# An antibody Fv against a clostridial GST N-terminal domain-containing protein

The starting design is an antibody Fv modelled against a GST N-terminal domain-containing protein from a Clostridia bacterium, with CDR-H3 along a target strand and CDR-L2 against a helix. Every structure and outcome here, including anything said about binding, is computed rather than measured.

Target sequence: MLKLYGTTACPSCRRVLEFARKHNIEVEEKDISTDEQSVKEVLEIGGKRQVPLLVDESANISMYESEEIIDYLKQKYVKEDSLLD

Starting design: VH: QVQLQESGPGLVKPSETLSLTCTVSGGPIFSNGDDWGWIRQPPGKGLEWIGSIDDSENTYYNPSLKSRVTISVDTSKNQFSLKMNSMTAADTAVYYCARISSMKMLLPPPTQAYWFSYWGQGTLVTVSS VL: QSALTQPPSVSGAPGQRVAISCTGSSAYIGENNKVHWYQQLPRTAPKLLIYGNDIRRSGVPDRFSGSQSGTSASLVITGLQPEDEADYFCQSTQSSTRVAVFGTGTKVTVL

Co-folded model of the target and the binder:
Amino acid sequence: MLKLYGTTACPSCRRVLEFARKHNIEVEEKDISTDEQSVKEVLEIGGKRQVPLLVDESANISMYESEEIIDYLKQKYVKEDSLLD
Amino acid sequence: QVQLQESGPGLVKPSETLSLTCTVSGGPIFSNGDDWGWIRQPPGKGLEWIGSIDDSENTYYNPSLKSRVTISVDTSKNQFSLKMNSMTAADTAVYYCARISSMKMLLPPPTQAYWFSYWGQGTLVTVSS
Amino acid sequence: QSALTQPPSVSGAPGQRVAISCTGSSAYIGENNKVHWYQQLPRTAPKLLIYGNDIRRSGVPDRFSGSQSGTSASLVITGLQPEDEADYFCQSTQSSTRVAVFGTGTKVTVL
């Protein structure tokens, strides 16, 4: 189960979502600009009021930083054929 | 992409204070909640973490250096700095600044992993009379 | 005694496999600690290769891989190439203090 906390105005968040979409990676989007519960979750899980925050419950991790998030998704969730693009 | 550049004197006399600045380019220093750090490497030797600063300006220091180290940030200049008092010949090293990224383990007890995702080119600081 | 210990050197011919160990106590390597790896080419800054035990940084060839088991971590280079000749450092964070520690370093020589 992948969750991505972000906002609509966040270019880094859009880069992660576009990568996920391109490679058919299912991600539940949590918008902290419109949802007070998602703000609480970002603070509790990540420890900072920052986005993007990726949460992978199956791997027991959360991480900030769009570049590192994309590296993680590429290696844990992308099928070999998609990497050839 | 994020780039880091160290600046400061290359020669420091014994007992004097080293002052180094790291200029960050490619984005605002705290725009993504990054932490920032200083690492040094004596010539021909290994790497030693000096300290770090987070986006709330909390500082974390190597216990062996803590009494003489201060790390600070100036967001208006997109810079962070290292000040190290009472320099000796043993402090001769290449000094690197770095961006710190992290991940957090979700299950109790919560712990956090930190790594140095981008490094400056390094600046040699020699401590000599 | 260093908190993270690596062999001082390893060597291999082009095309071969080399492995670099990184060992420490459970305070530095364990279920709640992740190990990261850096390559340092001669007279250059270290460069992140692997973070979170096994995640390759963008641009790092897939012949580099990392793993962690118990209180030990390993960096493996398959298909060894001349440009892989460098120093390699592991790094972790002590779980209770947020103190970063680097391994002792390993020189990889390509024969």
């Amino acid at each position: 189960m992948l969750k991505l906390y972000g906002t609509t105005a966040c270019p880094s968040c859009r880069r992660v979502l576009e990568f996920a979409r391109k490679h058919n990676i299912e991600v539940e989007e949590k918008d902290i600009s419109t949802d007070e519960q998602s703000v609480k979750e970002v603070l509790e899980i990540g420890g900072k009021r920052q986005v993007p925050l990726l949460v992978d419950e199956s791997a027991n991790i959360s991480m900030y930083e769009s570049e590192e998030i994309i590296d993680y998704l590429k290696q844990k969730y992308v099928k070999e054929d998609s990497l050839l693009d | 992409q994020v780039q880091l550049q160290e600046s400061g004197p290359g020669l420091v006399k014994p007992s004097e204070t080293l002052s180094l600045t790291c200029t960050v380019s490619g984005g605002p220093i705290f725009s993504n909640g990054d932490d920032w750090g200083w690492i040094r490497q004596p010539p021909g030797k290994g790497l030693e973490w000096i300290g770090s600063i987070d986006d709330s300006e909390n500082t974390y220091y190597n216990p062996s250096l803590k009494s003489r180290v201060t790390i600070s940030v100036d967001t208006s200049k997109n810079q962070f700095s290292l000040k190290m008092n009472s320099m000796t010949a043993a402090d001769t090293a290449v000094y690197y600044c770095a961006r710190i990224s992290s991940m957090k383990m979700l299950l109790p007890p919560p712990t956090q992993a930190y790594w140095f995702s981008y490094w400056g080119q390094g600046t040699l600081v020699t401590v000599s009379s | 005694q260093s908190a993270l210990t690596q062999p001082p050197s390893v060597s291999g011919a082009p095309g071969q496999r080399v492995a670099i160990s990184c060992t420490g106590s459970s305070a530095y390597i364990g279920e709640n600690n992740k190990v990261h790896w850096y390559q340092q080419l001669p007279r250059t800054a270290p460069k992140l290769l692997i973070y979170g035990n096994d995640i390759r940084r963008s641009g790092v060839p897939d012949r580099f891989s990392g793993s962690q088991s118990g209180t030990s971590a390993s960096l493996v280079i398959t298909g060894l190439q001349p440009e892989d000749e460098a120093d390699y450092f592991c790094q972790s964070t002590q779980s209770s203090t947020r103190v970063a520690v680097f391994g002792t370093g390993t020189k990889v020589t390509v024969l």

Numbering runs sequentially along each chain. Heavy-chain R99 forms salt bridges with target E65, E67 and E68, and heavy-chain D35 with target K48. Light-chain I55 rests on target D71 and Y72. Each variant is compared with the baseline, the best design so far.

## Heavy-chain K104Q, light-chain I55Y/S58V

Problem: How does heavy-chain K104Q fare with light-chain I55Y/S58V?

Solution: The variant is computed to be strongly unfavorable. The lysine touched target I45, G46 and S62, the isoleucine D71 and Y72, and the serine's backbone D71. No reliable pose emerges, and no single swap can be blamed.

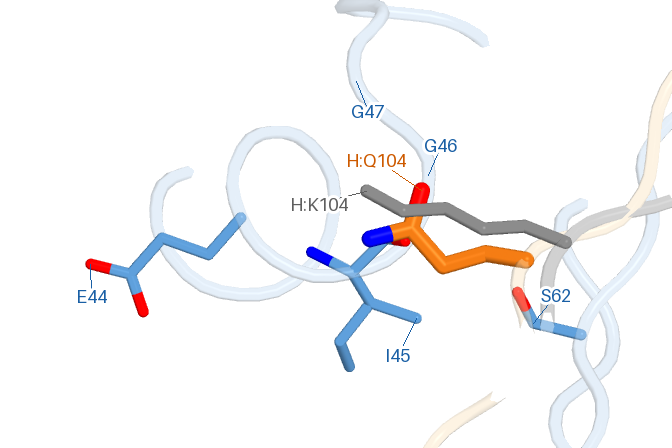
Heavy-chain K104Q near target I45, G46 and S62, with the old side chain gray, the new orange and target residues blue. Each close-up shows one of several predicted models, with close polar atoms joined by dashes; the text goes by what most predictions agree on, which may be fewer bonds.

## Light-chain I55S

Problem: What does light-chain I55S do alone?

Solution: It is computed to be unfavorable. The pose becomes uncertain, suggesting that serine is too small and polar to replace isoleucine against target D71 and Y72.

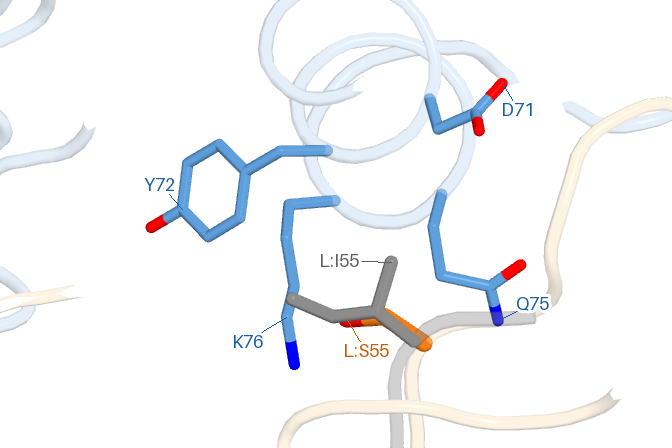
Light-chain I55S beside target D71 and Y72.

## Heavy-chain K104M/M105F

Problem: Does heavy-chain K104M/M105F suit CDR-H3?

Solution: The pair is computed to be neutral, leaving the baseline unchanged. Methionine trades lysine's contacts with target I45 and G46 for packing on S62 and Y64, keeping the backbone bond to S62. Phenylalanine settles against target I61, which its predecessor only grazed.

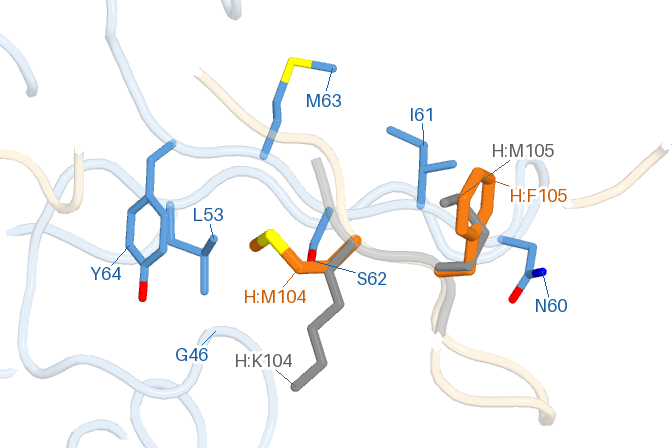
Heavy-chain K104M/M105F near target I61, S62 and Y64.

## Heavy-chain R99G/L106V/Y118N

Problem: What follows from heavy-chain R99G/L106V/Y118N?

Solution: The result is computed to be unfavorable. Valine preserves the backbone bonds to target N60, but glycine forfeits the salt bridges to E65, E67 and E68, and asparagine loses E67. Removing a positive charge from this acidic patch is a plausible, unisolated cause.

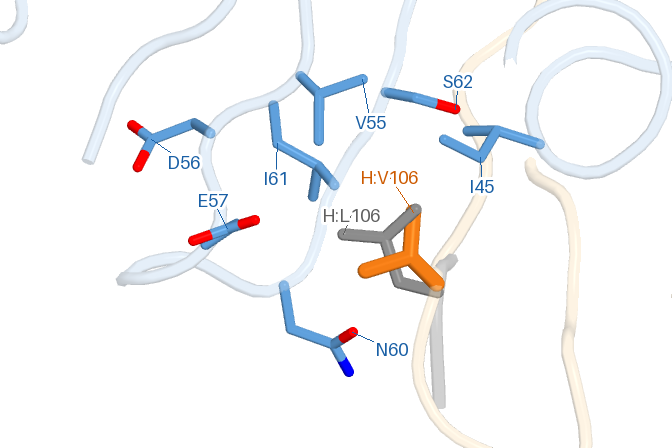
Heavy-chain L106V near target N60, I61 and S62.

## Heavy-chain D35W/L106M, light-chain I55F

Problem: How does heavy-chain D35W/L106M do with light-chain I55F?

Solution: Together they are computed to be strongly unfavorable, with no dependable pose. Tryptophan cannot reproduce the salt bridge to target K48, and the other swaps alter side chains that lay against target I61 and Y72. Any could contribute.

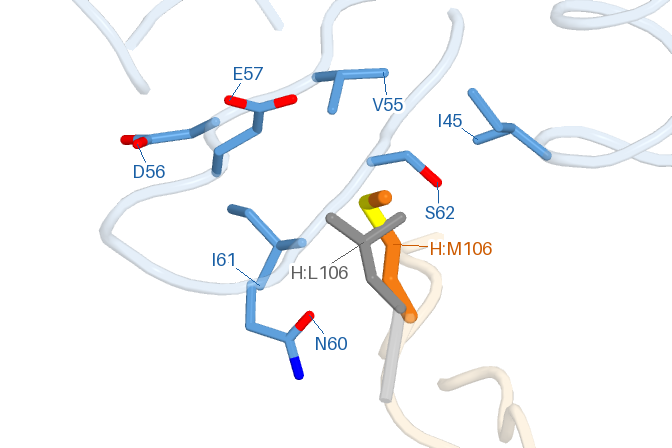
Heavy-chain L106M near target E57, N60 and I61.

## Heavy-chain D34N/D55N/S117D

Problem: What comes of moving charges with heavy-chain D34N/D55N/S117D?

Solution: This is computed to be unfavorable. Heavy-chain N34 removes a like charge beside target E65, and heavy-chain N55 stays peripheral. Heavy-chain D117, however, puts an acid against target E68, where repulsion may outweigh any relief.

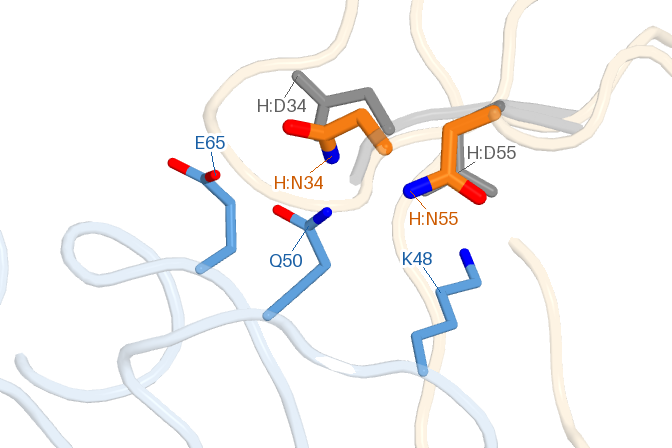
Heavy-chain D34N/D55N near target K48, Q50 and E65.

## Heavy-chain Y118H

Problem: Does heavy-chain Y118H matter?

Solution: The swap is computed to be neutral and is not kept. Tyrosine hydrogen-bonded to target E67, whereas histidine hardly reaches it, so that bond seems dispensable. The heavy-chain D35 salt bridge also disappears, without evident net cost.

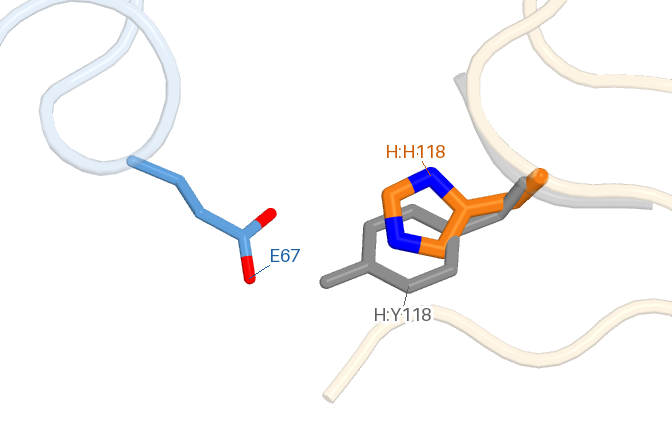
Heavy-chain Y118H beside target E67.

## Heavy-chain K104G

Problem: What happens when heavy-chain K104G removes a CDR-H3 side chain?

Solution: The swap is computed to be favorable and enters the baseline. Contacts with target I45 and G46 vanish, the backbone bond to S62 stays, and heavy-chain M103 shifts from target M63 to I61. This position apparently works through its backbone, which glycine may help settle against the strand.

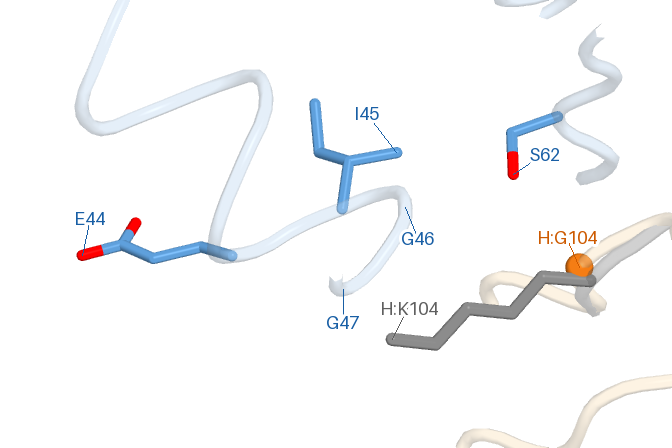
Heavy-chain K104G near target I45, G46 and S62.

## Light-chain A100N

Problem: Does light-chain A100N in CDR-L3 make a difference?

Solution: Its effect is computed to be neutral, and the baseline stands. Neither side chain contacts the target steadily.

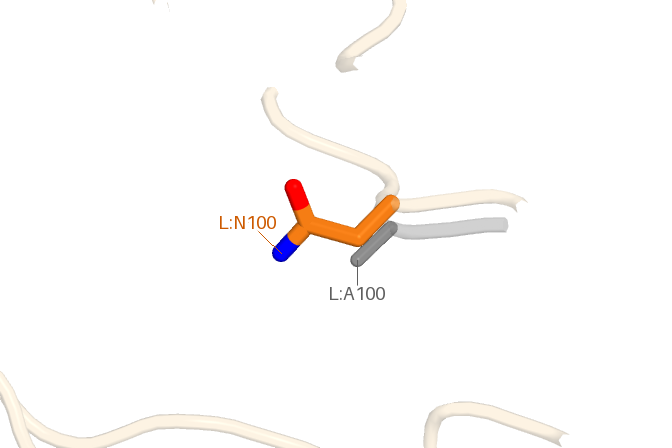
Light-chain A100N, with no target residue close enough to draw.

## Heavy-chain L107N

Problem: How does the polar swap heavy-chain L107N fare?

Solution: It is computed to be neutral and is set aside. Asparagine lies against target N60, as leucine did.

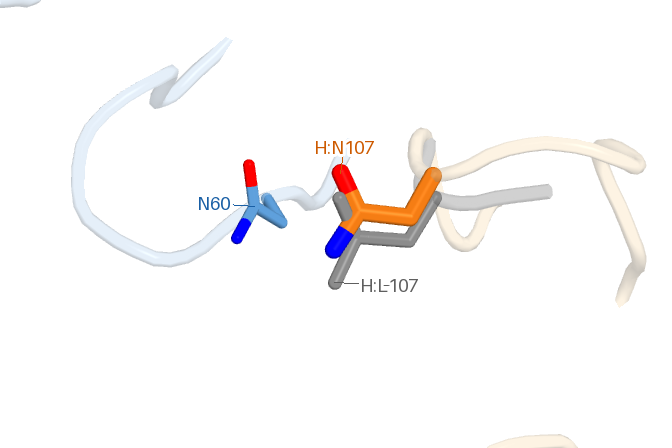
Heavy-chain L107N beside target N60.

## Heavy-chain L107W

Problem: And the bulkier heavy-chain L107W?

Solution: Tryptophan is also computed to be neutral, so leucine stays. It keeps the packing on target N60 and adds a backbone hydrogen bond there. The position seems tolerant of size and polarity.

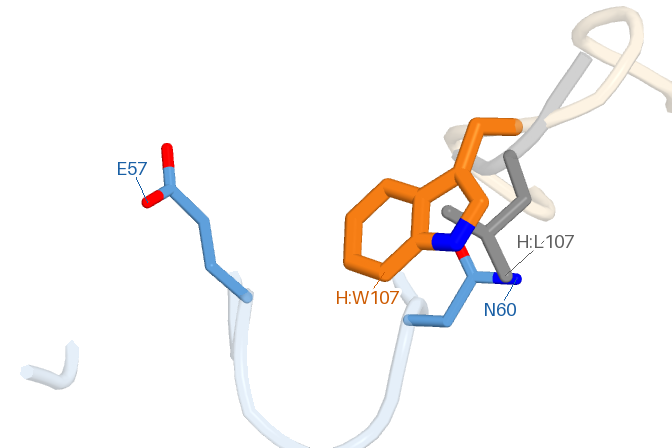
Heavy-chain L107W near target E57 and N60.

## Heavy-chain L107H, light-chain I55S/R56L

Problem: What does heavy-chain L107H do alongside light-chain I55S/R56L?

Solution: The combination is computed to be strongly unfavorable. Histidine gains hydrogen bonds to target N60, and leucine retains the backbone bond to Q75. Serine gives up the packing on target D71 and Y72, while heavy-chain W115 and light-chain Y51 lose theirs on target E68. Light-chain I55S, unfavorable alone, is the leading suspect.

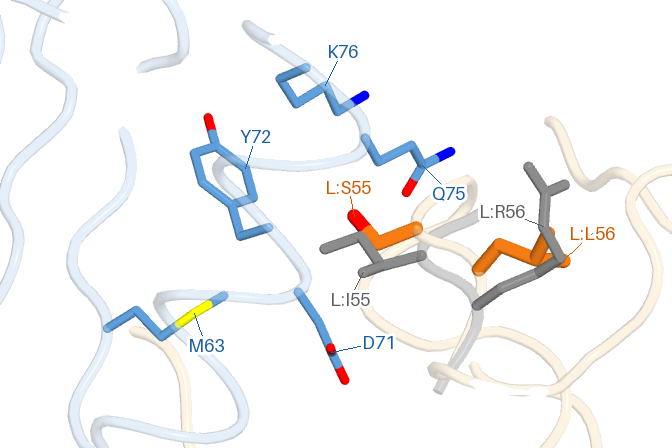
Light-chain I55S/R56L near target D71, Y72 and Q75.

## Heavy-chain D34N/N58S, light-chain Q94D

Problem: How does heavy-chain D34N/N58S fare with light-chain Q94D?

Solution: Computed to be favorable, this variant becomes the baseline. Heavy-chain N34 removes the negative charge beside target E65, while the other positions make no steady contact before or after. Relieved repulsion is plausible, though the swaps are not separated.

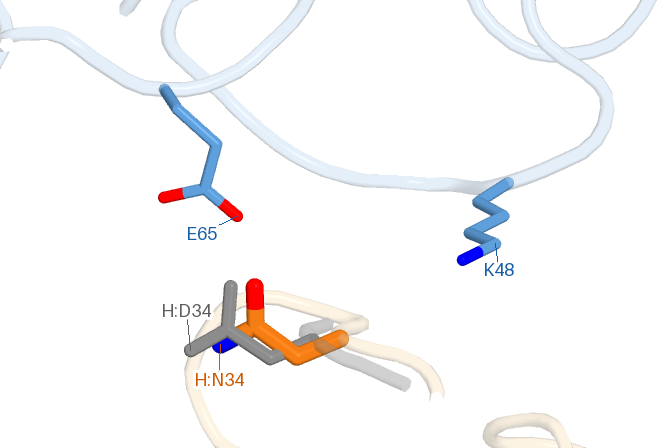
Heavy-chain D34N near target K48 and E65.

## Heavy-chain N34D/G104R, light-chain D54N

Problem: What results from heavy-chain N34D/G104R with light-chain D54N?

Solution: The set is computed to be strongly unfavorable. An acid returns beside target E65, arginine reaches the backbone of I45, and the light-chain salt bridge to target K76 becomes a hydrogen bond. Both heavy-chain swaps undo features of earlier gains, which may explain the drop.

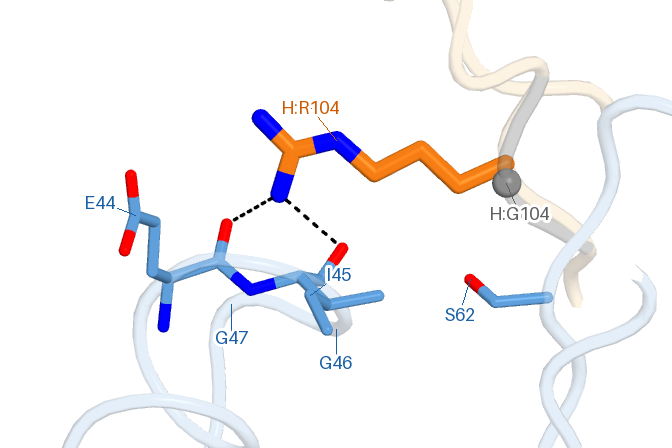
Heavy-chain G104R near target I45, G46 and S62.

## Heavy-chain Y118R

Problem: Does heavy-chain Y118R benefit from its positive charge?

Solution: The change is computed to be neutral and is not adopted. Tyrosine's bond to target E67 goes, and the arginine finds no steady partner. Heavy-chain R99 and light-chain R57 gain salt bridges to target E67, perhaps compensating.

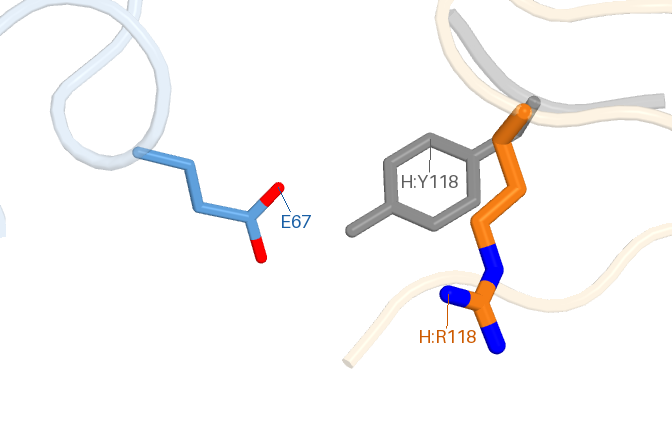
Heavy-chain Y118R beside target E67.

## Heavy-chain W36L, light-chain D54N

Problem: What does heavy-chain W36L do with light-chain D54N?

Solution: The pair is computed to be favorable and joins the baseline. Salt bridges from light-chain position 54 to target K76 and from heavy-chain R99 to target E68 are lost, but heavy-chain N32 gains contacts with target S12, P52 and E65. Heavy-chain position 36 has no steady target contact either way, so leucine may act by reshaping CDR-H1, though neither swap is tested alone.

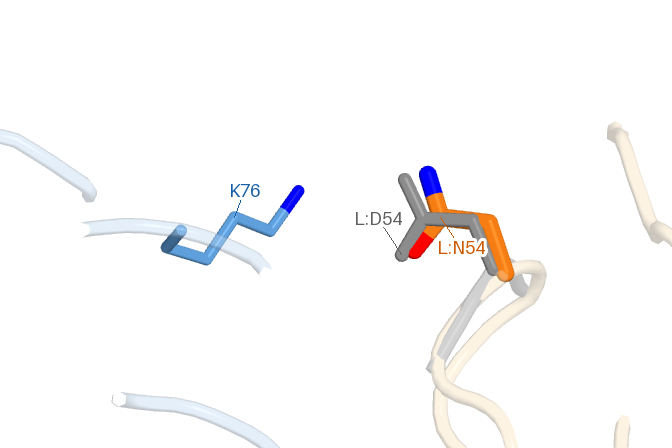
Light-chain D54N beside target K76.

## Heavy-chain S102G, light-chain S58R

Problem: How does heavy-chain S102G do with light-chain S58R?

Solution: These swaps are computed to be unfavorable. Arginine adds packing on target E67, but glycine loses serine's backbone bond to Y64. Heavy-chain N32 also lets go of target S12, P52 and E65, and these losses probably outweigh the gains.

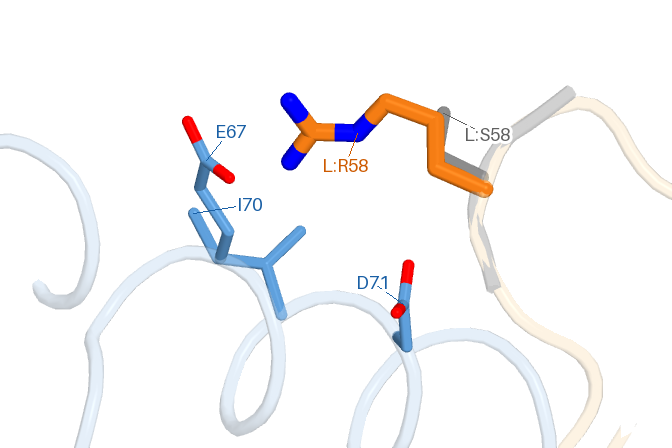
Light-chain S58R near target E67 and D71.

## Heavy-chain S31H

Problem: What does heavy-chain S31H do in CDR-H1?

Solution: It is computed to be unfavorable. Serine only brushed the target, whereas histidine hydrogen-bonds to target S12. Yet heavy-chain N32 loses bonds to target E65 and S66, and heavy-chain S102 to target Y64, suggesting that the larger ring disturbs the neighboring loops.

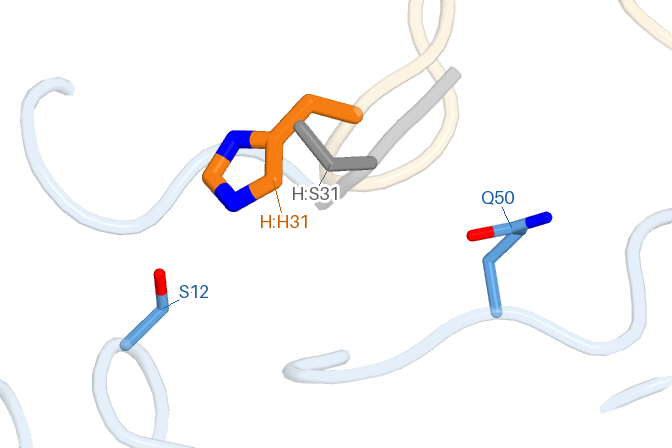
Heavy-chain S31H near target S12 and Q50.

## The resulting design

The best design carries heavy-chain D34N/W36L/N58S/K104G and light-chain D54N/Q94D. It is computed to be far more favorable than the start, with a confidently modelled interface.

Final design: VH: QVQLQESGPGLVKPSETLSLTCTVSGGPIFSNGNDLGWIRQPPGKGLEWIGSIDDSESTYYNPSLKSRVTISVDTSKNQFSLKMNSMTAADTAVYYCARISSMGMLLPPPTQAYWFSYWGQGTLVTVSS VL: QSALTQPPSVSGAPGQRVAISCTGSSAYIGENNKVHWYQQLPRTAPKLLIYGNNIRRSGVPDRFSGSQSGTSASLVITGLQPEDEADYFCQSTDSSTRVAVFGTGTKVTVL

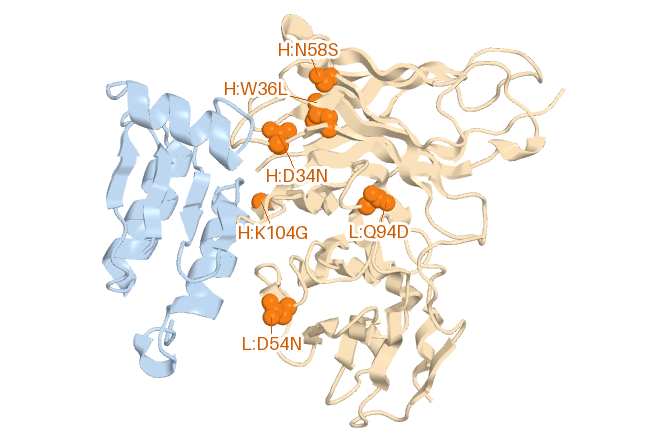
The final complex, with the target pale blue, the binder pale orange and side chains that differ from the start as orange spheres.

## What this target wants

The predictions favor backbone pairing from heavy-chain S102, G104 and L106 to target Y64, S62 and N60, with glycine preferred at 104 and hydrophobic heavy-chain M103 covering target I61 and M63. Heavy-chain positions 107 and 118 tolerate varied side chains.

Around the target's acidic E65, E67 and E68, the favored design offers positive heavy-chain R99 and light-chain R57, and neutral, polar heavy-chain N32 and N34. Acidic heavy-chain D35 meets target K48. Along the helix, aromatic heavy-chain W115 and light-chain Y51 cover target E68, and hydrophobic light-chain I55 covers target D71 and Y72.

The predictions disfavor serine at light-chain 55 and histidine at heavy-chain 31. Less certainly, since these swaps came in groups, they argue against aromatics at light-chain 55, acids at heavy-chain 34 and 117, and losing heavy-chain R99.